# Side-chain replacements in a minibinder against a DUF1259 protein

The target is a DUF1259 domain-containing protein from Bacillota, possibly just one domain of it: MAVISQQLCNRLARIAGGTGSITNGACVIQRLRNNLNLRILGRRSRSPLTIPFLLSVESRDARGRTLNLGETVILEREINPLVSELRRRGIKVTAIHNHWLFQNVQFKYIHWESVGDPVVFVRNSTAAAKAVGILPR

The starting design is a 71-residue minibinder: GLRIRVRFDPETRKLIIRGESPDGRVAEEYIPAEFINVGYVYFVDADQNLYRIKVELDGDKIRTEVTKLPR

A model of the two together, with the target as the first chain:
């Protein structure tokens, strides 16, 4: 299993419209949903722990396929549409849950996964999020 | 499809969401009951069906409504 090159990670980040970095041999791509006004324990949060759209790719095999993971903060009304868009693109949703107990609005975190071409995964994840309005078009 | 049952444990004050597949495999998730104040509970099965679970808690009494959402 090969680590992800900085060159590939930069390309993937450009496709997603986010910032990419290599951590422990994985390419981690981040965007922030800055339009959300979310509060934790009465305080506005802009942390990547609160408002992220995250993708990571790692463990590239001999055929160029990677382990692909996604996560985003998500509003209740966005959940079913995003699951539908990801399902249509062959990407499996694995978990939908809360992170925080004391929050001002109804939001959750959703996770998805695949093994496959990293460019296809990043393109499809980004397209699904844009179709739902999680990311701007 | 997945059979979903929800229980409330008054000692730990956690909801126990139990999914059982037709072949008898079981998965359980334990969540603090307070999470019902931040919206529905969601669960995805191995076939990517999405379930939305409404939980109402009155003291130690629980009422649940499970909806399989359209694909």
């Amino acid at each position: 299993m090969a680590v992800i090159s900085q060159q590939l990670c930069n390309r993937l980040a450009r496709i997603a419209g986010g910032t990419g970095s290599i951590t422990n041999g994985a390419c981690v791509i981040q965007r922030l949903r800055n339009n959300l006004n979310l509060r934790i324990l009465g305080r506005r949060s802009r942390s990547p722990l609160t408002i992220p759209f995250l993708l990571s790719v790692e463990s590239r095999d001999a055929r160029g396929r990677t382990l692909n993971l996604g996560e985003t903060v998500i509003l209740e009304r966005e959940i079913n549409p995003l699951v539908s868009e990801l399902r249509r693109r062959g990407i499996k949703v694995t978990a939908i849950h809360n992170h925080w107990l004391f929050q001002n609005v109804q939001f959750k975190y959703i996770h998805w996964e695949s093994v496959g071409d990293p460019v296809v995964f990043v393109r499809n994840s980004t397209a699904a999020a844009k179709a739902v309005g999680i990311l701007p078009r | 499809g997945l059979r979903i049952r929800v229980r409330f444990d008054p000692e730990t004050r956690k909801l126990i969401i139990r999914g059982e597949s037709p072949d008898g495999r079981v998965a359980e998730e334990y969540i603090p009951a307070e999470f019902i104040n931040v919206g529905y509970v969601y669960f995805v099965d191995a076939d990517q069906n999405l379930y939305r679970i409404k939980v109402e808690l009155d003291g130690d009494k629980i009422r649940t409504e499970v909806t399989k959402l359209p694909r």

The target site combines a helical stretch from Glu76 to Arg87, strand residues including Val93, Ile96 and Lys108, and a loop running through Asn98 and Leu101. All structures and outcomes here come from a prediction model, so real binding may differ. Each candidate is built on the current lead, initially the starting design, and compared with it.

## R71W

The binder's C-terminal Arg71 rests against target Arg87, bringing like charges together. With tryptophan there, the candidate ranks worse. The model cannot place it reliably, so removing the apparent repulsion is not enough, perhaps because a rigid ring fits less well than a flexible chain.

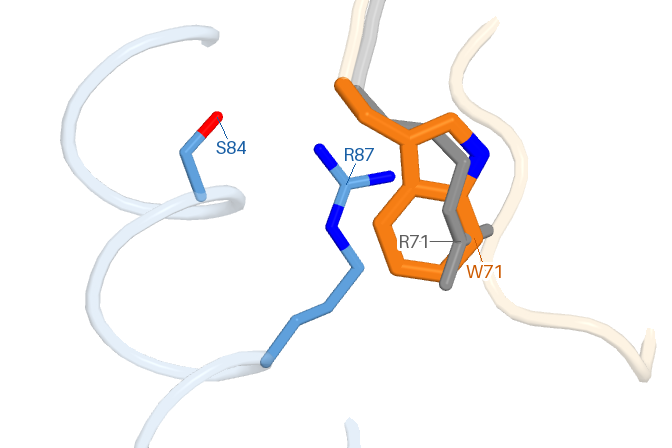
R71W near target Ser84 and Arg87, with the old side chain in gray, the new one in orange and target residues in blue. Dashes in these pictures mark polar contacts in a single prediction; the description keeps to bonds found in a majority of the models.

## L50M

Leu50, on binder strand 5, packs against Asn80 and Val83 of the target helix. The methionine version scores far below the current lead and has no dependable binding geometry. Both residues are hydrophobic, which suggests that leucine's compact, branched shape matters.

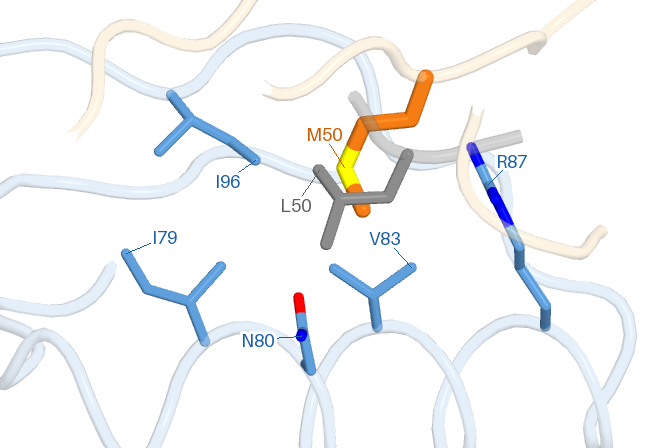
L50M with target Ile79, Asn80, Val83, Arg87 and Ile96.

## P70G

Pro70, in the binder's tail, hydrogen-bonds through its backbone to target Asn80. The calculation disfavors glycine here. Gly70 only grazes target Asn80 and Ser84, and the hydrogen bond is gone. Proline's ring probably holds the backbone in position for it.

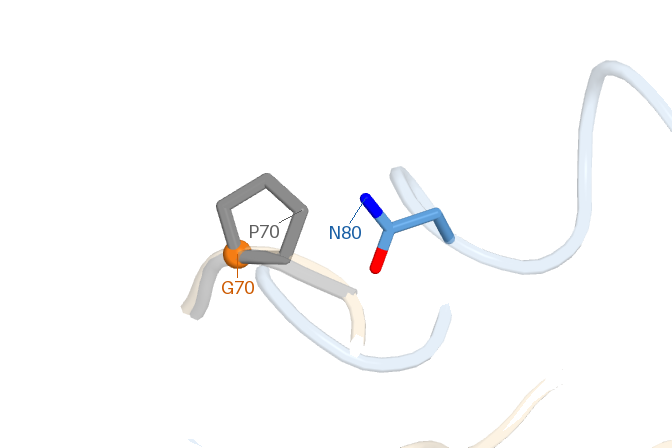
P70G beside target Asn80.

## Q48I

Gln48, on binder strand 5, lies against target Arg87, Lys92 and Val93. Its backbone hydrogen-bonds to Arg87, and its side chain to the backbone of Val93. Isoleucine is expected to give a much weaker binder. Its placement is uncertain, but a hydrocarbon side chain cannot make the Val93 bond, a likely cause.

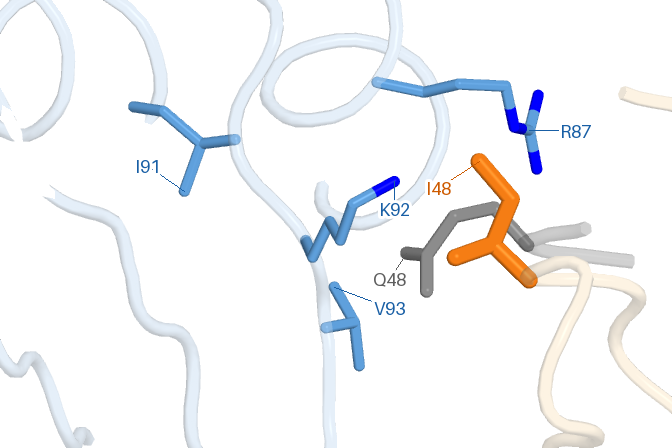
Q48I laid onto the earlier design's pose, with target Arg87, Ile91, Lys92 and Val93.

## Q48D

Here aspartate replaces the binder glutamine that reaches the backbone of target Val93. The candidate underperforms badly in silico, and no convincing complex emerges. An acid might seem suited to target Arg87 and Lys92, but aspartate is shorter and lacks glutamine's hydrogen-bond donor.

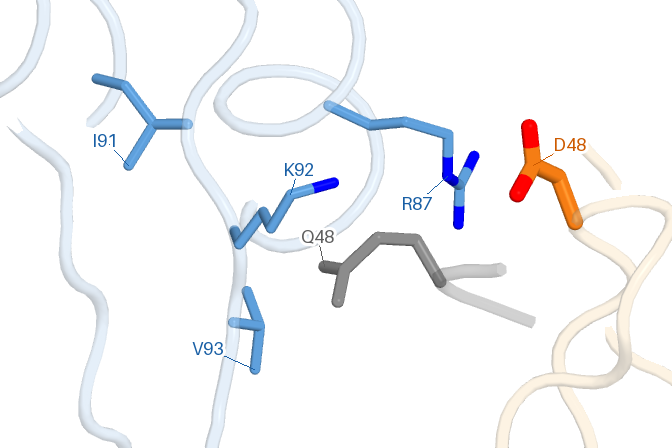
Q48D laid onto the earlier design's pose, with target Arg87, Ile91, Lys92 and Val93.

## Q48N

Asparagine keeps the amide that binder Gln48 presents to target Val93, on a chain one carbon shorter. It scores below the current lead, though less severely than isoleucine or aspartate. The docking is again uncertain. The amide seems to be worth something, but reach apparently matters too.

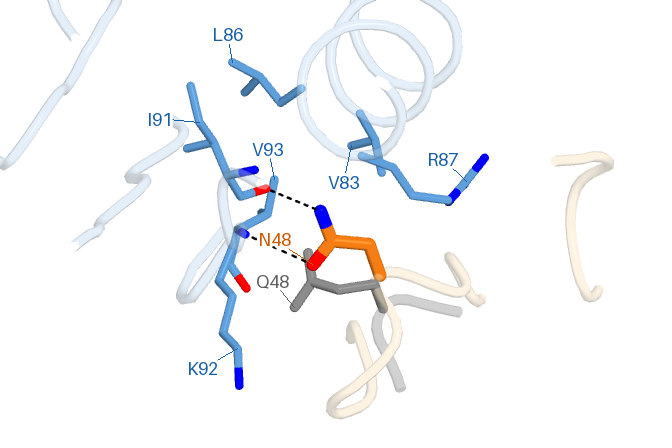
Q48N among target Val83, Leu86, Arg87, Ile91, Lys92 and Val93.

## G39M, Y42E and Q48K

Binder Gly39 only brushes target Glu76. Tyr42, on binder strand 4, hydrogen-bonds to Glu76 and packs against it and target Ile79, Ile96 and Lys108, while Gln48 bonds to Arg87 and Val93. This combination ranks far worse, without a trustworthy pose. Putting an acid near Glu76 and a base near Arg87 could cause repulsion, but no single replacement can be blamed.

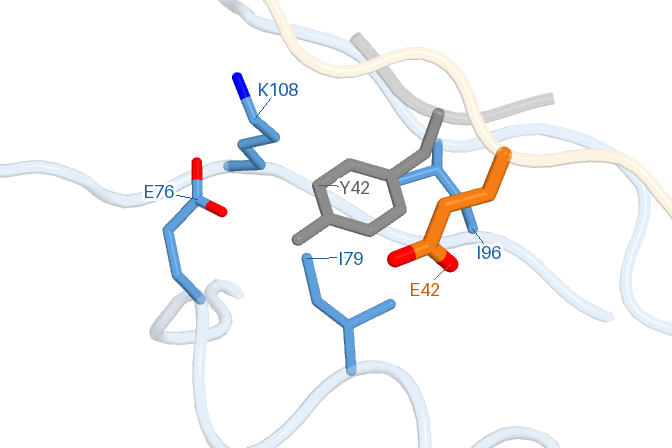
Y42E laid onto the earlier design's pose, with target Glu76, Ile79, Ile96 and Lys108.

## Y42I

This candidate changes only binder Tyr42, whose ring lies against target Ile79 and Ile96. Isoleucine is strongly disfavored by the calculation, which finds no clear way to dock it. Hydrophobicity alone appears insufficient, as isoleucine has neither the ring's breadth nor its hydroxyl.

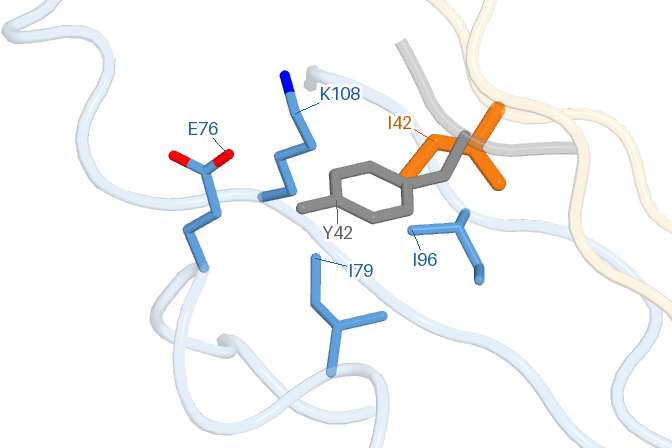
Y42I with target Glu76, Ile79, Ile96 and Lys108.

## Q48G

Glycine removes the binder side chain that contacts target Arg87, Lys92 and Val93. The result scores far below the current lead, and its position is unresolved. Glycine could in principle keep the backbone bond to Arg87, so that bond alone is probably not enough.

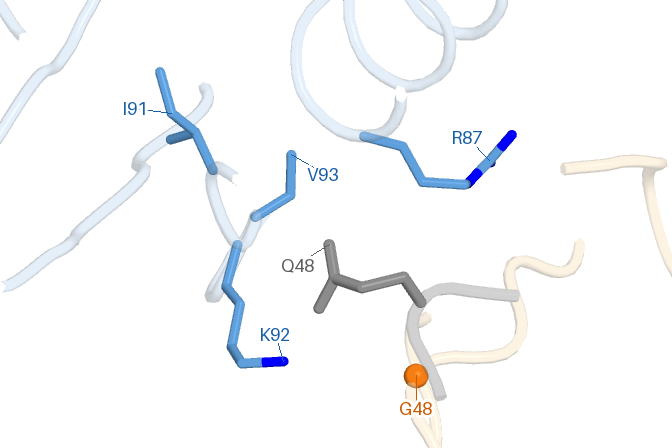
Q48G laid onto the earlier design's pose, with target Arg87, Ile91, Lys92 and Val93.

## L69H

Leu69, in the binder's tail, leans on target Asn80. With histidine, the design is expected to be a far weaker binder. The model gives no reliable arrangement to inspect, but a flat, polar ring may fit poorly where leucine packs against the helix.

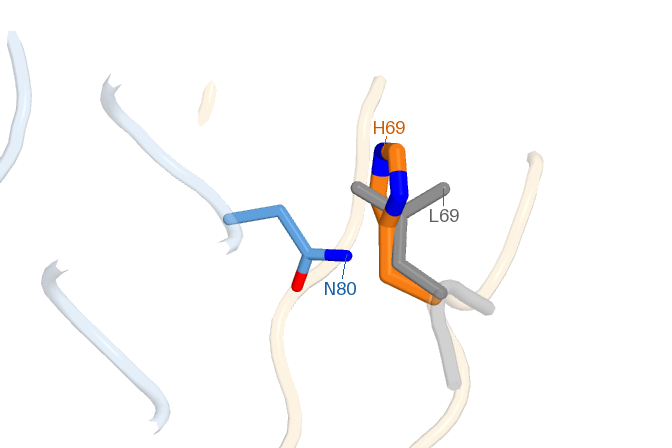
L69H beside target Asn80.

## L2N

Leu2 sits in a loop at the binder's N-terminus and has no consistent contact with the target. The asparagine variant outperforms the starting design in silico and becomes the current lead. Asn2 makes no lasting contact either, so the interface does not explain the gain.

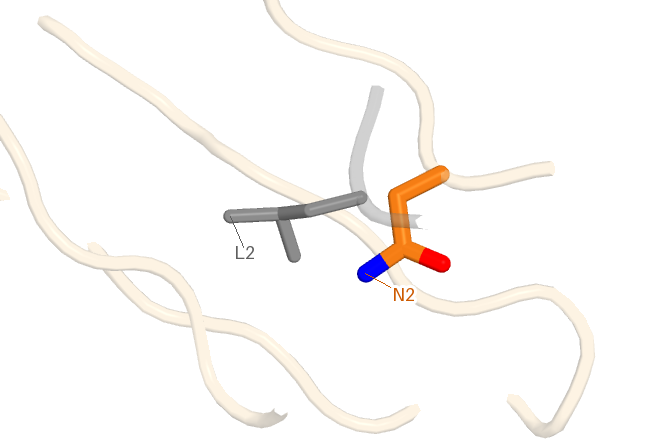
L2N with the old binder laid onto the new pose and no target residue close enough to draw.

## G39F, Q48N and P70E

In the binder, Gly39 skims target Glu76, Gln48 bonds to Arg87 and Val93, and Pro70's backbone bonds to Asn80. Replacing them together ranks far worse and leaves the complex poorly defined. Q48N has already been unfavorable alone, as has losing Pro70 to glycine, but each replacement's share here is unknown.

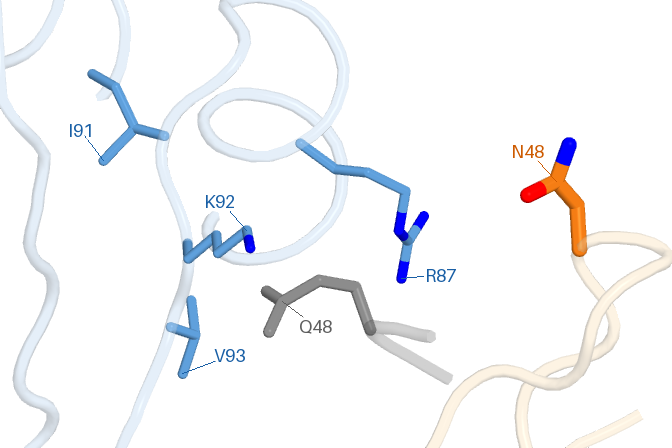
Q48N laid onto the earlier design's pose, with target Arg87, Ile91, Lys92 and Val93.

## Y42Q

In the current lead, binder Tyr42 still packs against target Glu76, Ile79, Ile96 and Lys108, though without the hydrogen bond to Glu76. Glutamine underperforms by a wide margin in silico and yields no credible pose. Since neither a polar nor an aliphatic substitute does well, the broad aromatic ring is probably what counts.

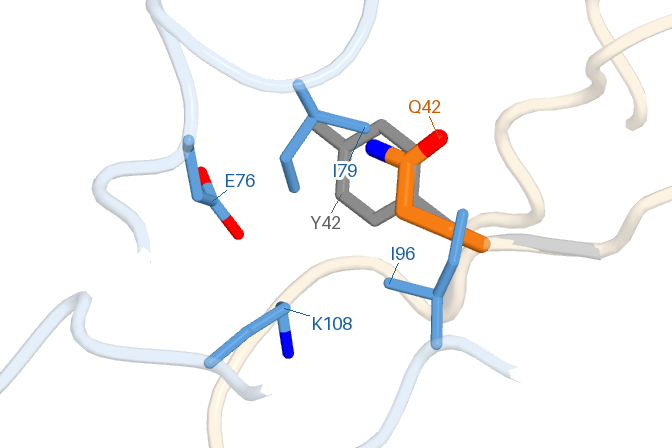
Y42Q laid onto the earlier design's pose, with target Glu76, Ile79, Ile96 and Lys108.

## V38L

Val38, in a binder loop, makes only glancing contact with target Phe102 and Lys108. Leucine is favored by the calculation and is carried forward. Leu38 packs against target Asn98 and Gln103, and the backbone of binder Gly39 gains a hydrogen bond to target Gln106. The extra carbon likely lets the side chain reach a surface that valine misses.

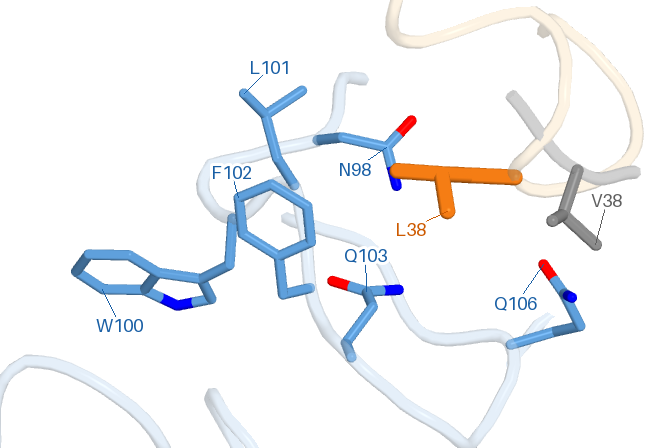
V38L with target Asn98, Trp100, Leu101, Phe102, Gln103 and Gln106.

## E29Q, E34Q and K68L

Binder Glu29 and Lys68, on strands 3 and 6, have no persistent target contacts, while loop residue Glu34 just reaches target Leu101. The combined candidate scores above the current lead and takes its place.

Gln29 now hydrogen-bonds to the backbone of target Ile96, Gln34 packs against Leu101, and Leu68 stays out of contact. An amide can donate a hydrogen bond where a carboxylate cannot, and a neutral residue may sit more easily beside leucine. Both are plausible contributions, but no replacement is tested separately.

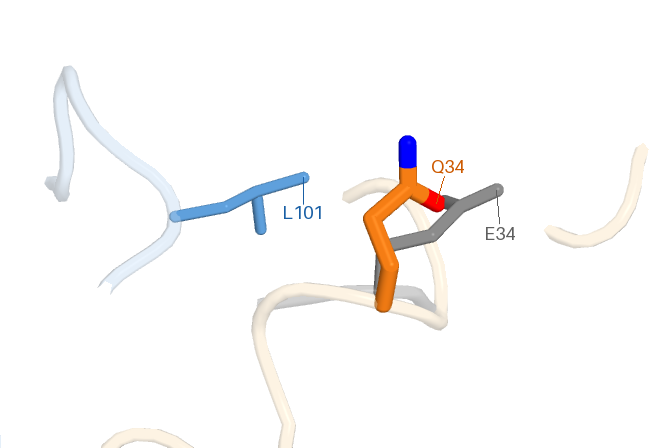
E34Q beside target Leu101.

## V41Q

Val41, on binder strand 4, does not regularly touch the target. Glutamine ranks about the same, so the current lead keeps valine. Gln41 only brushes target Lys108, apparently too lightly to matter.

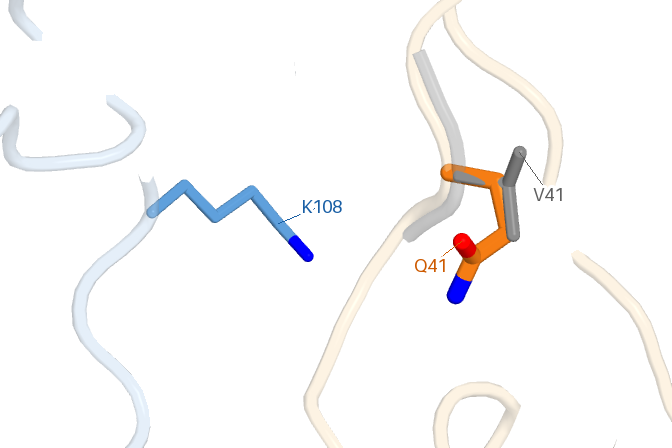
V41Q near target Lys108.

## V44F

Val44, on the same binder strand, packs against target Val93 and Ile96. Phenylalanine is expected to make a much weaker binder. The ring touches the same residues, and binder Leu50 gains contact with Ile96. However, binder Gln48 loses its Val93 hydrogen bond and Lys92 packing, and binder Phe35 loses contact with target His99. The extra bulk probably pushes the surrounding interface out of place.

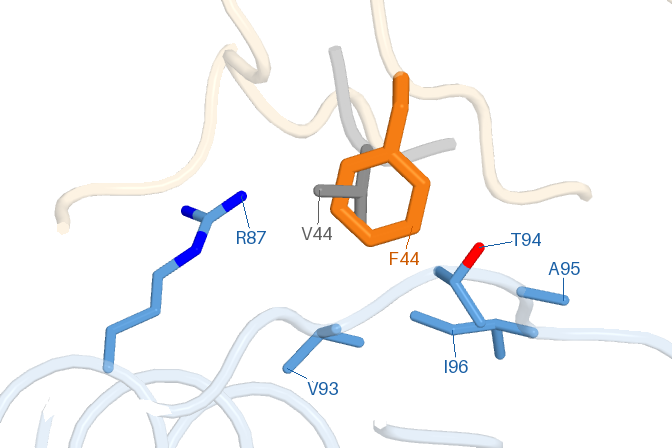
V44F with target Arg87, Val93, Thr94, Ala95 and Ile96.

## The resulting design

The best design carries L2N, E29Q, E34Q, V38L and K68L: GNRIRVRFDPETRKLIIRGESPDGRVAEQYIPAQFINLGYVYFVDADQNLYRIKVELDGDKIRTEVTLLPR

It ranks far better than the starting design, and its interface is predicted with confidence. In this complex, binder Leu38 packs against target Asn98 and Leu101.

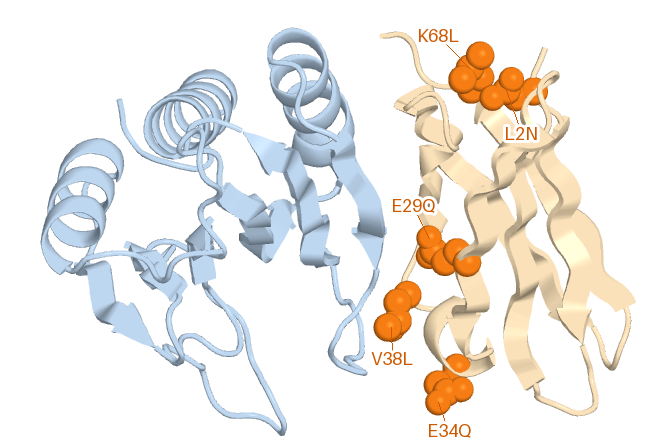
The whole final complex, with the target in pale blue, the binder in pale orange and side chains that differ from the start as orange spheres.

## What this target wants from a binder

The predictions favor a closely fitted core on the binder's strands. That means an aromatic Tyr42 against target Glu76, Ile79, Ile96 and Lys108, a small Val44 against Val93 and Ile96, and a branched Leu50 against Ile79, Asn80 and Val83. Binder position 48 appears to need glutamine's length and amide to reach the backbone of target Val93. In the binder's tail, the model prefers Leu69 and Pro70 at target Asn80, and Arg71 over tryptophan despite the nearby positive charge.

The computed gains come from outside that core. Leucine is favored at binder position 38, joining Phe35 against the target's Asn98 and Leu101 loop. Neutral amides at binder positions 29 and 34 look suitable, though their support comes only from a combined change that includes K68L. The benefit of Asn2 remains unexplained.

The calculations argue against removing the ring at binder position 42, adding a bulky ring at 44, shortening or removing the amide at 48, or loosening the tail with glycine. Even a conservative swap such as L50M can be costly in the model.